# Point mutations in a minibinder against an isochorismatase family protein

The target was an isochorismatase family protein from *Filifactor alocis*.

Target sequence: MKNRIQDAIFLGIDFQERLMQAVYESEKIIKNEMILRELAKYYDVPIMFTEQYPKGLGSTVEVLRQYQTEENTFSKVVFSAYSDIQERVEELHRRTIILSGSETHICVYQTVKDLLKHGYSVMIVSDAVSSRTLENKEIALQQMEKLGATIVSTEMLVFEFLETATSPYFKHFSKLIK

Starting binder sequence: PSEEEAEEFLANMRQLARMVLDANKDELDEAADELADFMIKYAKEQGFAVAERLRKIVKEVLEEPKQ

Predicted complex (target, then binder):
């Protein structure tokens, strides 16, 4: 039986320049995404990014580009990312998708529905997702939980990873959370 | 592609247009032109013959009240 570190993929949805200018608490979710990407890097967990119509919505924000490669970044023009990432996710042989990004009630929500439909376990990092309004974010989180997704925070994941593996990284991540 | 599939495609493109144009308020005319060109090319690649309807959609979204 695989633990979370062995079975997870981190999927960041549409952390794009023009979207981050408009979403509620964009600086907070970007900071938390960086923590999630450090977590993935230190524990060797696969990272993926999506970008909605990047010609018009911009590239992934600068501070996150250090975690991007051509192989882990997927452009899309439909709201659900599933069809664009499906082949790569299947190749990784992992069944838990840890989601962050925007907008919580559009691309995140529709991607979660597809992932659950196809039998994946889905975790939503509630303080690393956002929408242009708090109301839409909160409604979407409630709906995704009702559909069977697990709602977590960035800090919950950090401490789960630290507990799951013997970790020389405790000091590093304690500093990032602060 | 069925008429139902075409209507669903167009509904999705309208929502994309709202997202894109809302994010590009400083450059609406340029963003609208680029978006229309992209959508027409994309629709052709997906097998939809809807170019004039896509131009109309972009114009309609461009003329919507700003929120």
């Amino acid at each position: 039986m695989k633990n979370r570190i062995q079975d997870a993929i981190f999927l960041g949805i549409d952390f794009q320049e023009r979207l981050m200018q408009a979403v509620y608490e964009s600086e907070k979710i970007i900071k938390n995404e960086m923590i999630l990407r450090e977590l993935a890097k230190y524990y060797d967990v696969p990272i993926m990014f999506t970008e909605q119509y990047p010609k018009g919505l911009g590239s992934t924000v600068e501070v996150l580009r250090q975690y991007q490669t051509e192989e882990n970044t997927f452009s899309k023009v439909v709201f659900s990312a599933y069809s664009d990432i499906q082949e790569r996710v299947e190749e990784l042989h992992r069944r838990t998708i840890i989601l962050s990004g925007s907008e919580t009630h559009i691309c995140v929500y529709q991607t979660v529905k597809d992932l659950l439909k196809h039998g994946y376990s889905v975790m939503i990092v509630s303080d690393a997702v956002s929408s242009r309004t708090l109301e839409n974010k909160e409604i979407a989180l409630q709906q995704m939980e009702k559909l069977g997704a697990t709602i977590v925070s960035t800090e919950m994941l950090v401490f789960e990873f630290l507990e799951t593996a013997t970790s020389p990284y405790f000091k590093h991540f304690s500093k990032l959370i602060k | 592609p069925s008429e139902e599939e075409a209507e669903e495609f167009l509904a999705n493109m309208r929502q994309l247009a709202r997202m894109v144009l809302d994010a590009n308020k400083d450059e609406l005319d340029e963003a609208a032109d680029e978006l229309a060109d992209f959508m027409i090319k994309y629709a052709k690649e997906q097998g939809f013959a809807v170019a004039e309807r896509l131009r109309k959609i972009v114009k309609e979204v461009l003329e919507e009240p700003k929120q």

All structures and effects on binding described here were computational predictions, and none was measured.

## Met19Asn

With Met19Asn installed, the binder was predicted to be inferior to the starting design, which remained the template. Methionine, in the binder's first helix, had rested against target Leu57, Phe79 and Ile106. Asparagine only grazed target Leu57, Phe79 and Arg132. A short, polar amide was probably a poor substitute for a long, flexible side chain on this hydrophobic surface.

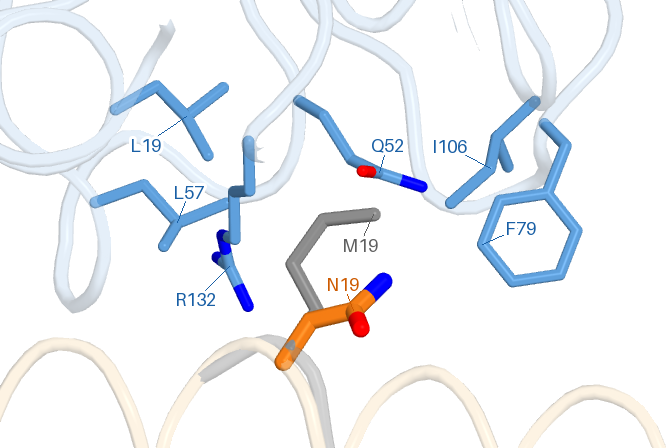
Met19Asn near target Leu57, Phe79, Ile106 and Arg132, with the old side chain in gray, the new one in orange and target residues in blue. Throughout, dashed lines are the polar contacts of just the one model drawn; the text goes by what most predictions agree on, which may be fewer bonds.

## Gln15Arg

In this binder, Gln15Arg greatly reduced predicted binding. Glutamine had lain against target Phe79, one helical turn from binder Met19. The mutant could not be placed reliably on the target, so its contacts were unknown. Arginine can pair well with aromatic rings, but its length or charge may have been unwelcome here.

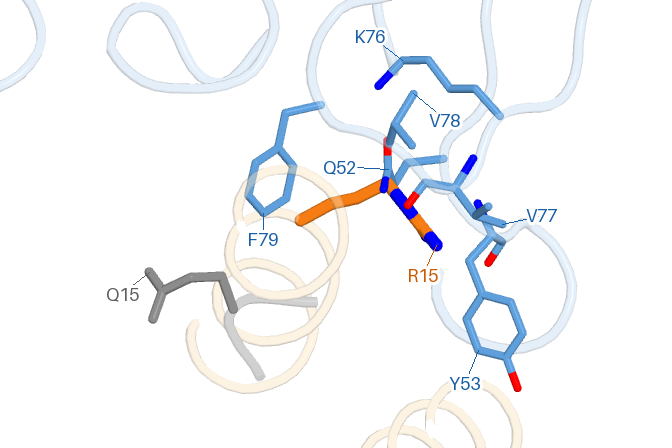
Gln15Arg, laid onto the template's pose, near target Val77, Val78 and Phe79.

## Phe38Ile

Compared with the template, Phe38Ile produced looser modelled binding. Phenylalanine, in the binder's second helix, had spanned target Tyr53 and Val77, whereas isoleucine reached only Tyr53. Binder Tyr42 picked up target Val78, but binder Met19 lost target Leu57. The smaller, branched side chain apparently could not replace the broad ring.

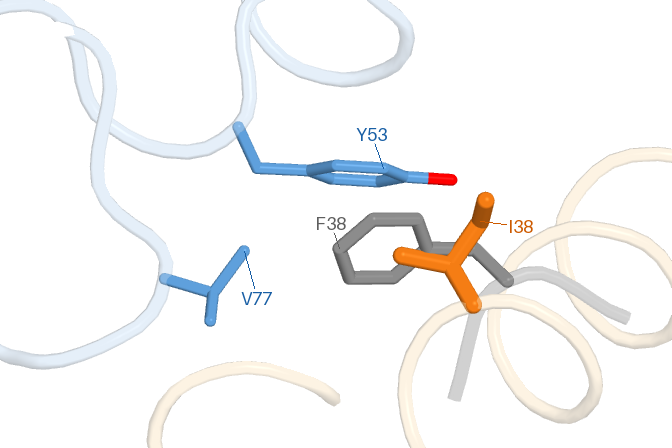
Phe38Ile beside target Tyr53 and Val77.

## Leu16Arg

The computed effect of Leu16Arg on binding was strongly unfavorable. Leucine, in the first helix, had sat against target Gln52, and no dependable arrangement emerged for the mutant complex. A long, charged side chain may have been difficult to accommodate so close to the hydrophobic part of the interface.

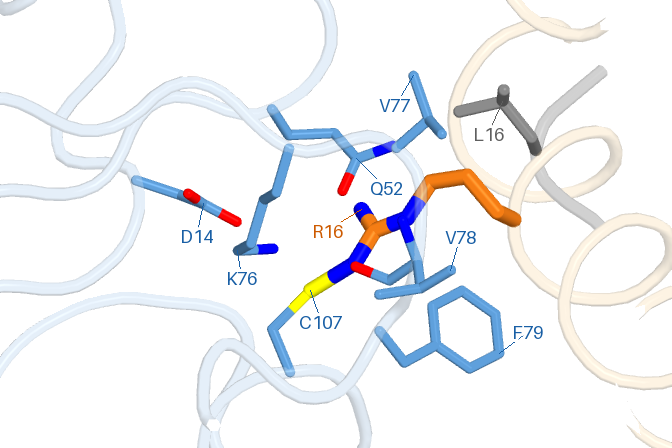
Leu16Arg near target Asp14, Gln52, Val77 and Phe79.

## Ala11Glu

Against the target, the Ala11Glu mutant was predicted to perform about on par with the template, and it was not adopted. Neither alanine nor glutamate at this first-helix position made a persistent contact with the target, which probably explained why the added charge mattered little.

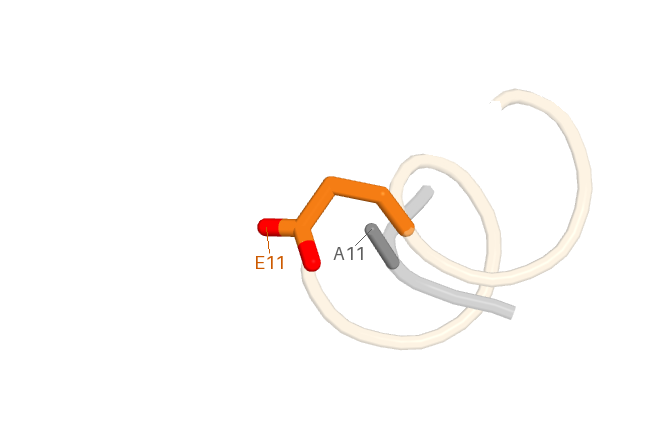
Ala11Glu, with no target residue close enough to be drawn.

## Asn24Glu

The Asn24Glu mutation sharply reduced predicted affinity for the target. Asparagine, in the loop after the first helix, had leaned on target Arg18 and formed hydrogen bonds to that residue and to the backbone of target Gly56. The mutant's position on the target was uncertain. Although glutamate might seem a natural partner for arginine, it is longer than asparagine and its side chain cannot donate a hydrogen bond, so it may have failed to reproduce this arrangement.

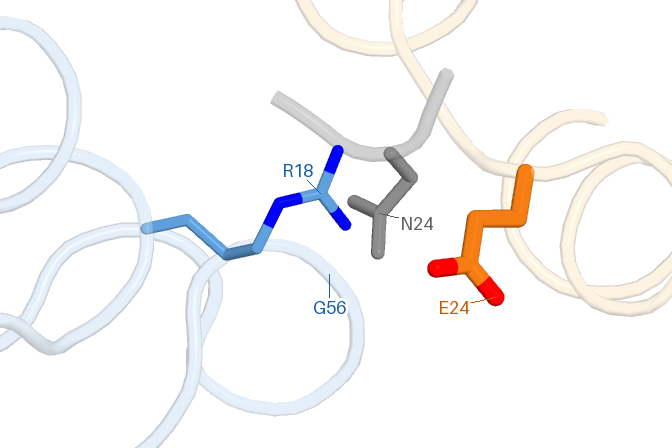
Asn24Glu beside target Arg18 and Gly56.

## Val20Phe

With Val20Phe installed, the binder was expected to be far inferior. Valine, in the first helix, had nestled against target Tyr53 and Leu57, and the mutant yielded no trustworthy binding geometry. Both side chains are hydrophobic, so the likelier problem was a ring too large for the space.

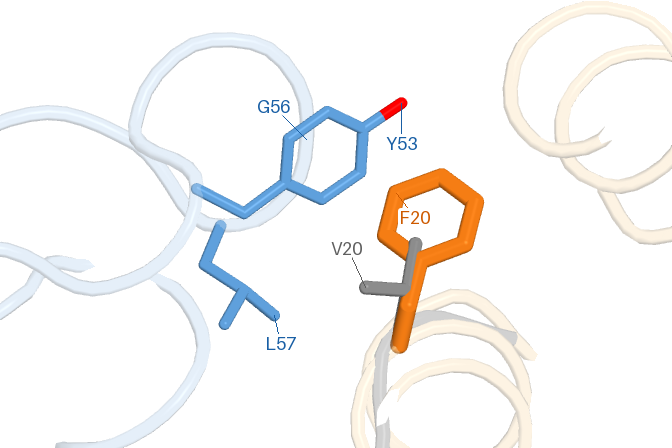
Val20Phe near target Tyr53, Gly56 and Leu57.

## Glu27Ile

Glu27Ile left predicted binding essentially unaltered and was not retained. Both glutamate and isoleucine at this loop position merely brushed target Arg18. So marginal a contact seemed to make little demand on side-chain chemistry.

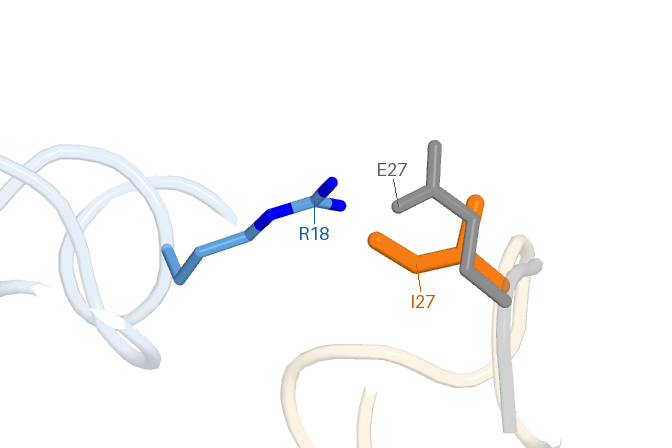
Glu27Ile near target Arg18.

## Ala23Leu

Relative to the template, Ala23Leu produced much tighter modelled binding, and this mutant became the new template. Alanine, at the end of the first helix, had touched target Arg18. Leucine instead reached target Leu19, Leu57 and Arg132, while binder Glu27 gained a salt bridge to target Arg18. The larger side chain probably filled hydrophobic space that a methyl group had left vacant.

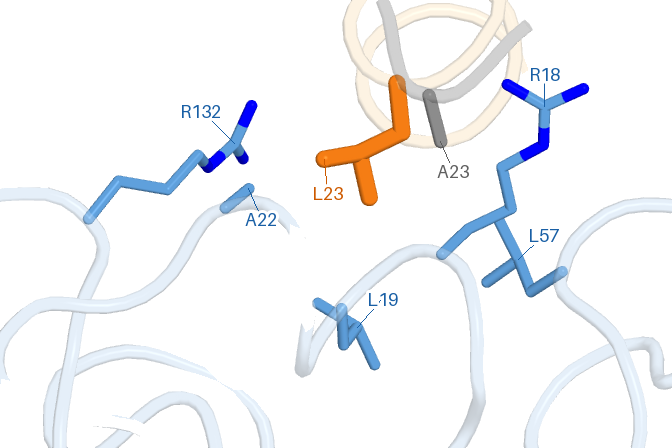
Ala23Leu among target Arg18, Leu19, Ala22, Leu57 and Arg132.

## Leu16Tyr

On the Ala23Leu template, the computed effect of Leu16Tyr was highly unfavorable. Tyrosine kept leucine's contact with target Gln52, added target Tyr53, Val77 and Phe79, and formed a hydrogen bond to the Val77 backbone. However, binder Met19 lost target Ile106, and binder Val20 lost target Leu57. The bulky ring may have made its own contacts at the expense of its neighbors' fit.

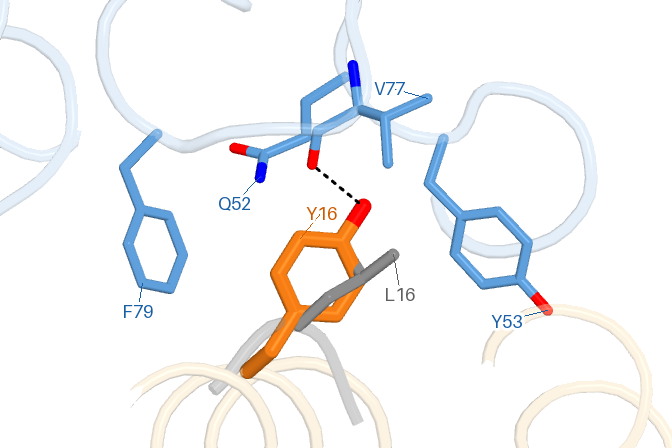
Leu16Tyr among target Gln52, Tyr53, Val77 and Phe79.

## Leu16Asp

The Leu16Asp mutant was predicted to perform far worse than the template. In place of leucine's contact with target Gln52, there was no well-defined complex to inspect. Burying a carboxylate is costly, and together with the arginine and tyrosine mutants, this result suggested that the site preferred a nonpolar side chain of moderate size.

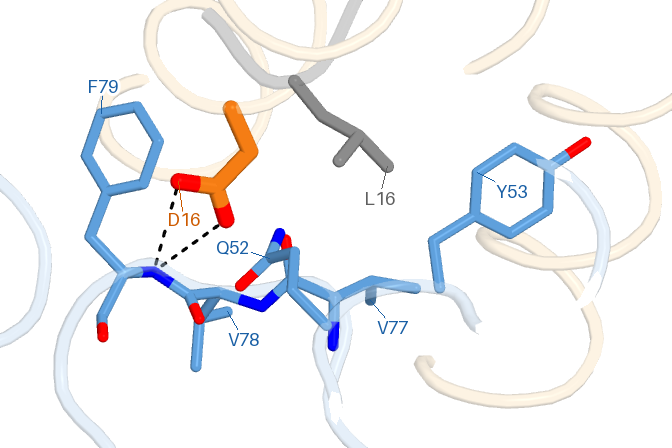
Leu16Asp near target Gln52, Tyr53, Val77 and Phe79.

## Phe38Pro

The Phe38Pro mutation greatly lowered expected affinity. Like isoleucine, proline kept target Tyr53 but not Val77, although binder Leu16 now reached that valine. Proline also lacks the backbone amide hydrogen used in helical hydrogen bonding, so strain in the second helix may have compounded the loss of the aromatic ring.

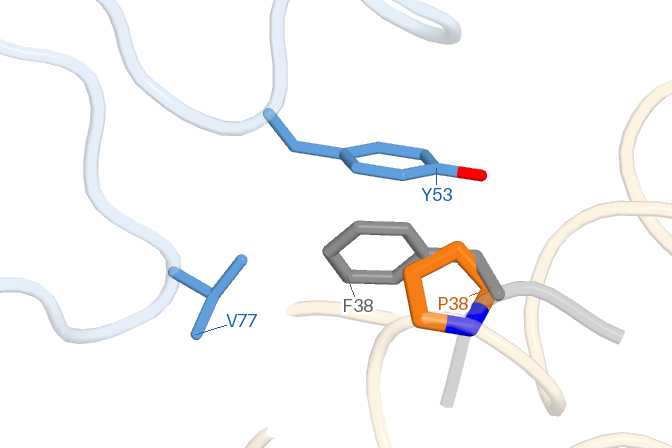
Phe38Pro beside target Tyr53 and Val77.

## Leu35Phe

With Leu35Phe installed, the binder was predicted to be superior, and the mutation joined Ala23Leu in the template. Leucine, in the second helix, had contacted target Tyr53. Phenylalanine did so too, and its backbone also formed a hydrogen bond to that tyrosine.

Elsewhere, binder Asn12 gained a hydrogen bond to the backbone of target Val77, and binder Leu16 reached target Val77 and Phe79. The salt bridge from binder Glu27 to target Arg18 disappeared, as did the contact of binder Phe38 with target Val77. Pairing of the aromatic rings may have seated the binder more favorably overall.

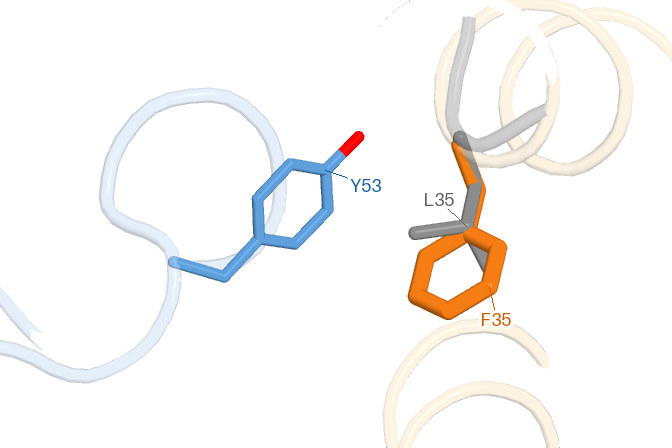
Leu35Phe beside target Tyr53.

## Phe35Met

In this binder, Phe35Met reduced predicted binding, so phenylalanine stayed. Methionine still touched target Tyr53, but the backbone hydrogen bond was gone. Binder Asn12 lost its hydrogen bond to target Val77, and binder Leu16 lost target Phe79. Binder Phe38 moved from target Lys55 back to Val77. Like leucine, methionine appeared to support this interface less well than a flat, rigid ring did.

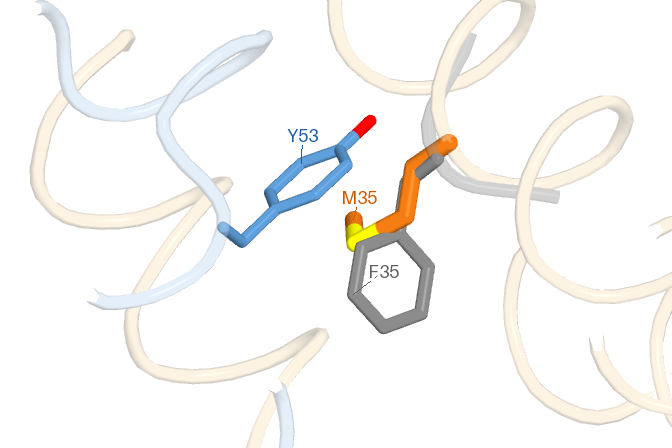
Phe35Met beside target Tyr53.

## Leu23Ala

Compared with the template, Leu23Ala produced much looser modelled binding and was discarded. Alanine gave up target Leu19, Leu57 and Arg132 in exchange for a contact and a backbone hydrogen bond with target Arg18. Also lost were the hydrogen bond from binder Asn12 to target Val77, the contact of binder Met19 with target Ile106, and a salt bridge from binder Asp26 to target Arg18. The reversion indicated that Leu23 still mattered with Phe35 present.

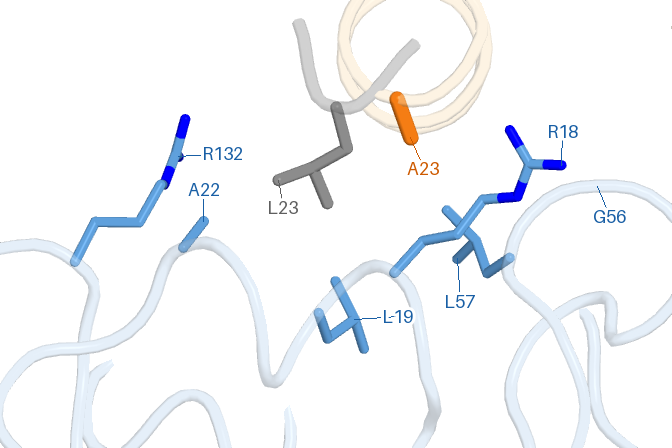
Leu23Ala among target Arg18, Leu19, Leu57 and Arg132.

## The final design and the target's preferences

The best design was Ala23Leu/Leu35Phe, which had a confidently modelled interface and was predicted to bind far better than the starting design.

Final binder sequence: PSEEEAEEFLANMRQLARMVLDLNKDELDEAADEFADFMIKYAKEQGFAVAERLRKIVKEVLEEPKQ

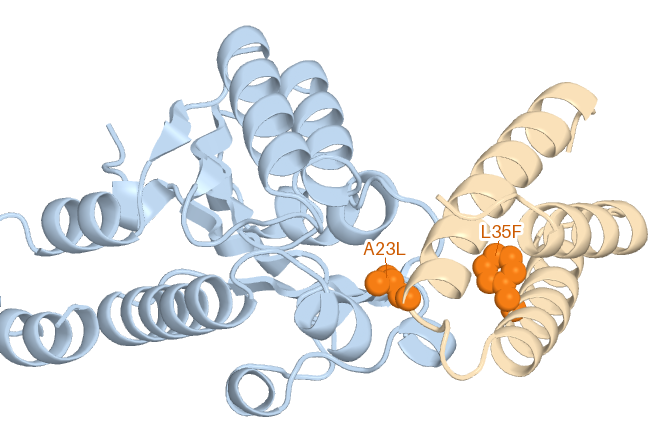
The final complex, with the target in pale blue, the binder in pale orange and the side chains of Ala23Leu/Leu35Phe as orange spheres.

The predictions favored closely fitted nonpolar side chains along the binder's first helix. Leu16 met target Gln52, Val77 and Phe79, and Met19 met target Phe79 and Ile106. The compact Val20 suited target Tyr53 and Leu57, while the larger Leu23 reached target Leu19, Leu57 and Arg132. In the second helix, aromatic rings at positions 35 and 38 were preferred beside target Tyr53.

Neutral amides were favored over the charged replacements tried at binder Gln15, against target Phe79, and at binder Asn24, against target Arg18 and Gly56. Binder Asp22 and Asp26 formed salt bridges to target Arg132 and Arg18, respectively, and binder Met39 and Tyr42 covered target Val77, but none of these was mutated. Positions 11 and 27 tolerated the changes tried.

The predictions argued against charge at binder positions 15, 16 and 24, bulky rings at 16 and 20, short side chains at 19 and 23, and nonaromatic residues at 35 and 38, especially proline at 38. They favored added bulk only where there appeared to be room for it without disturbing the neighboring hydrophobic fit.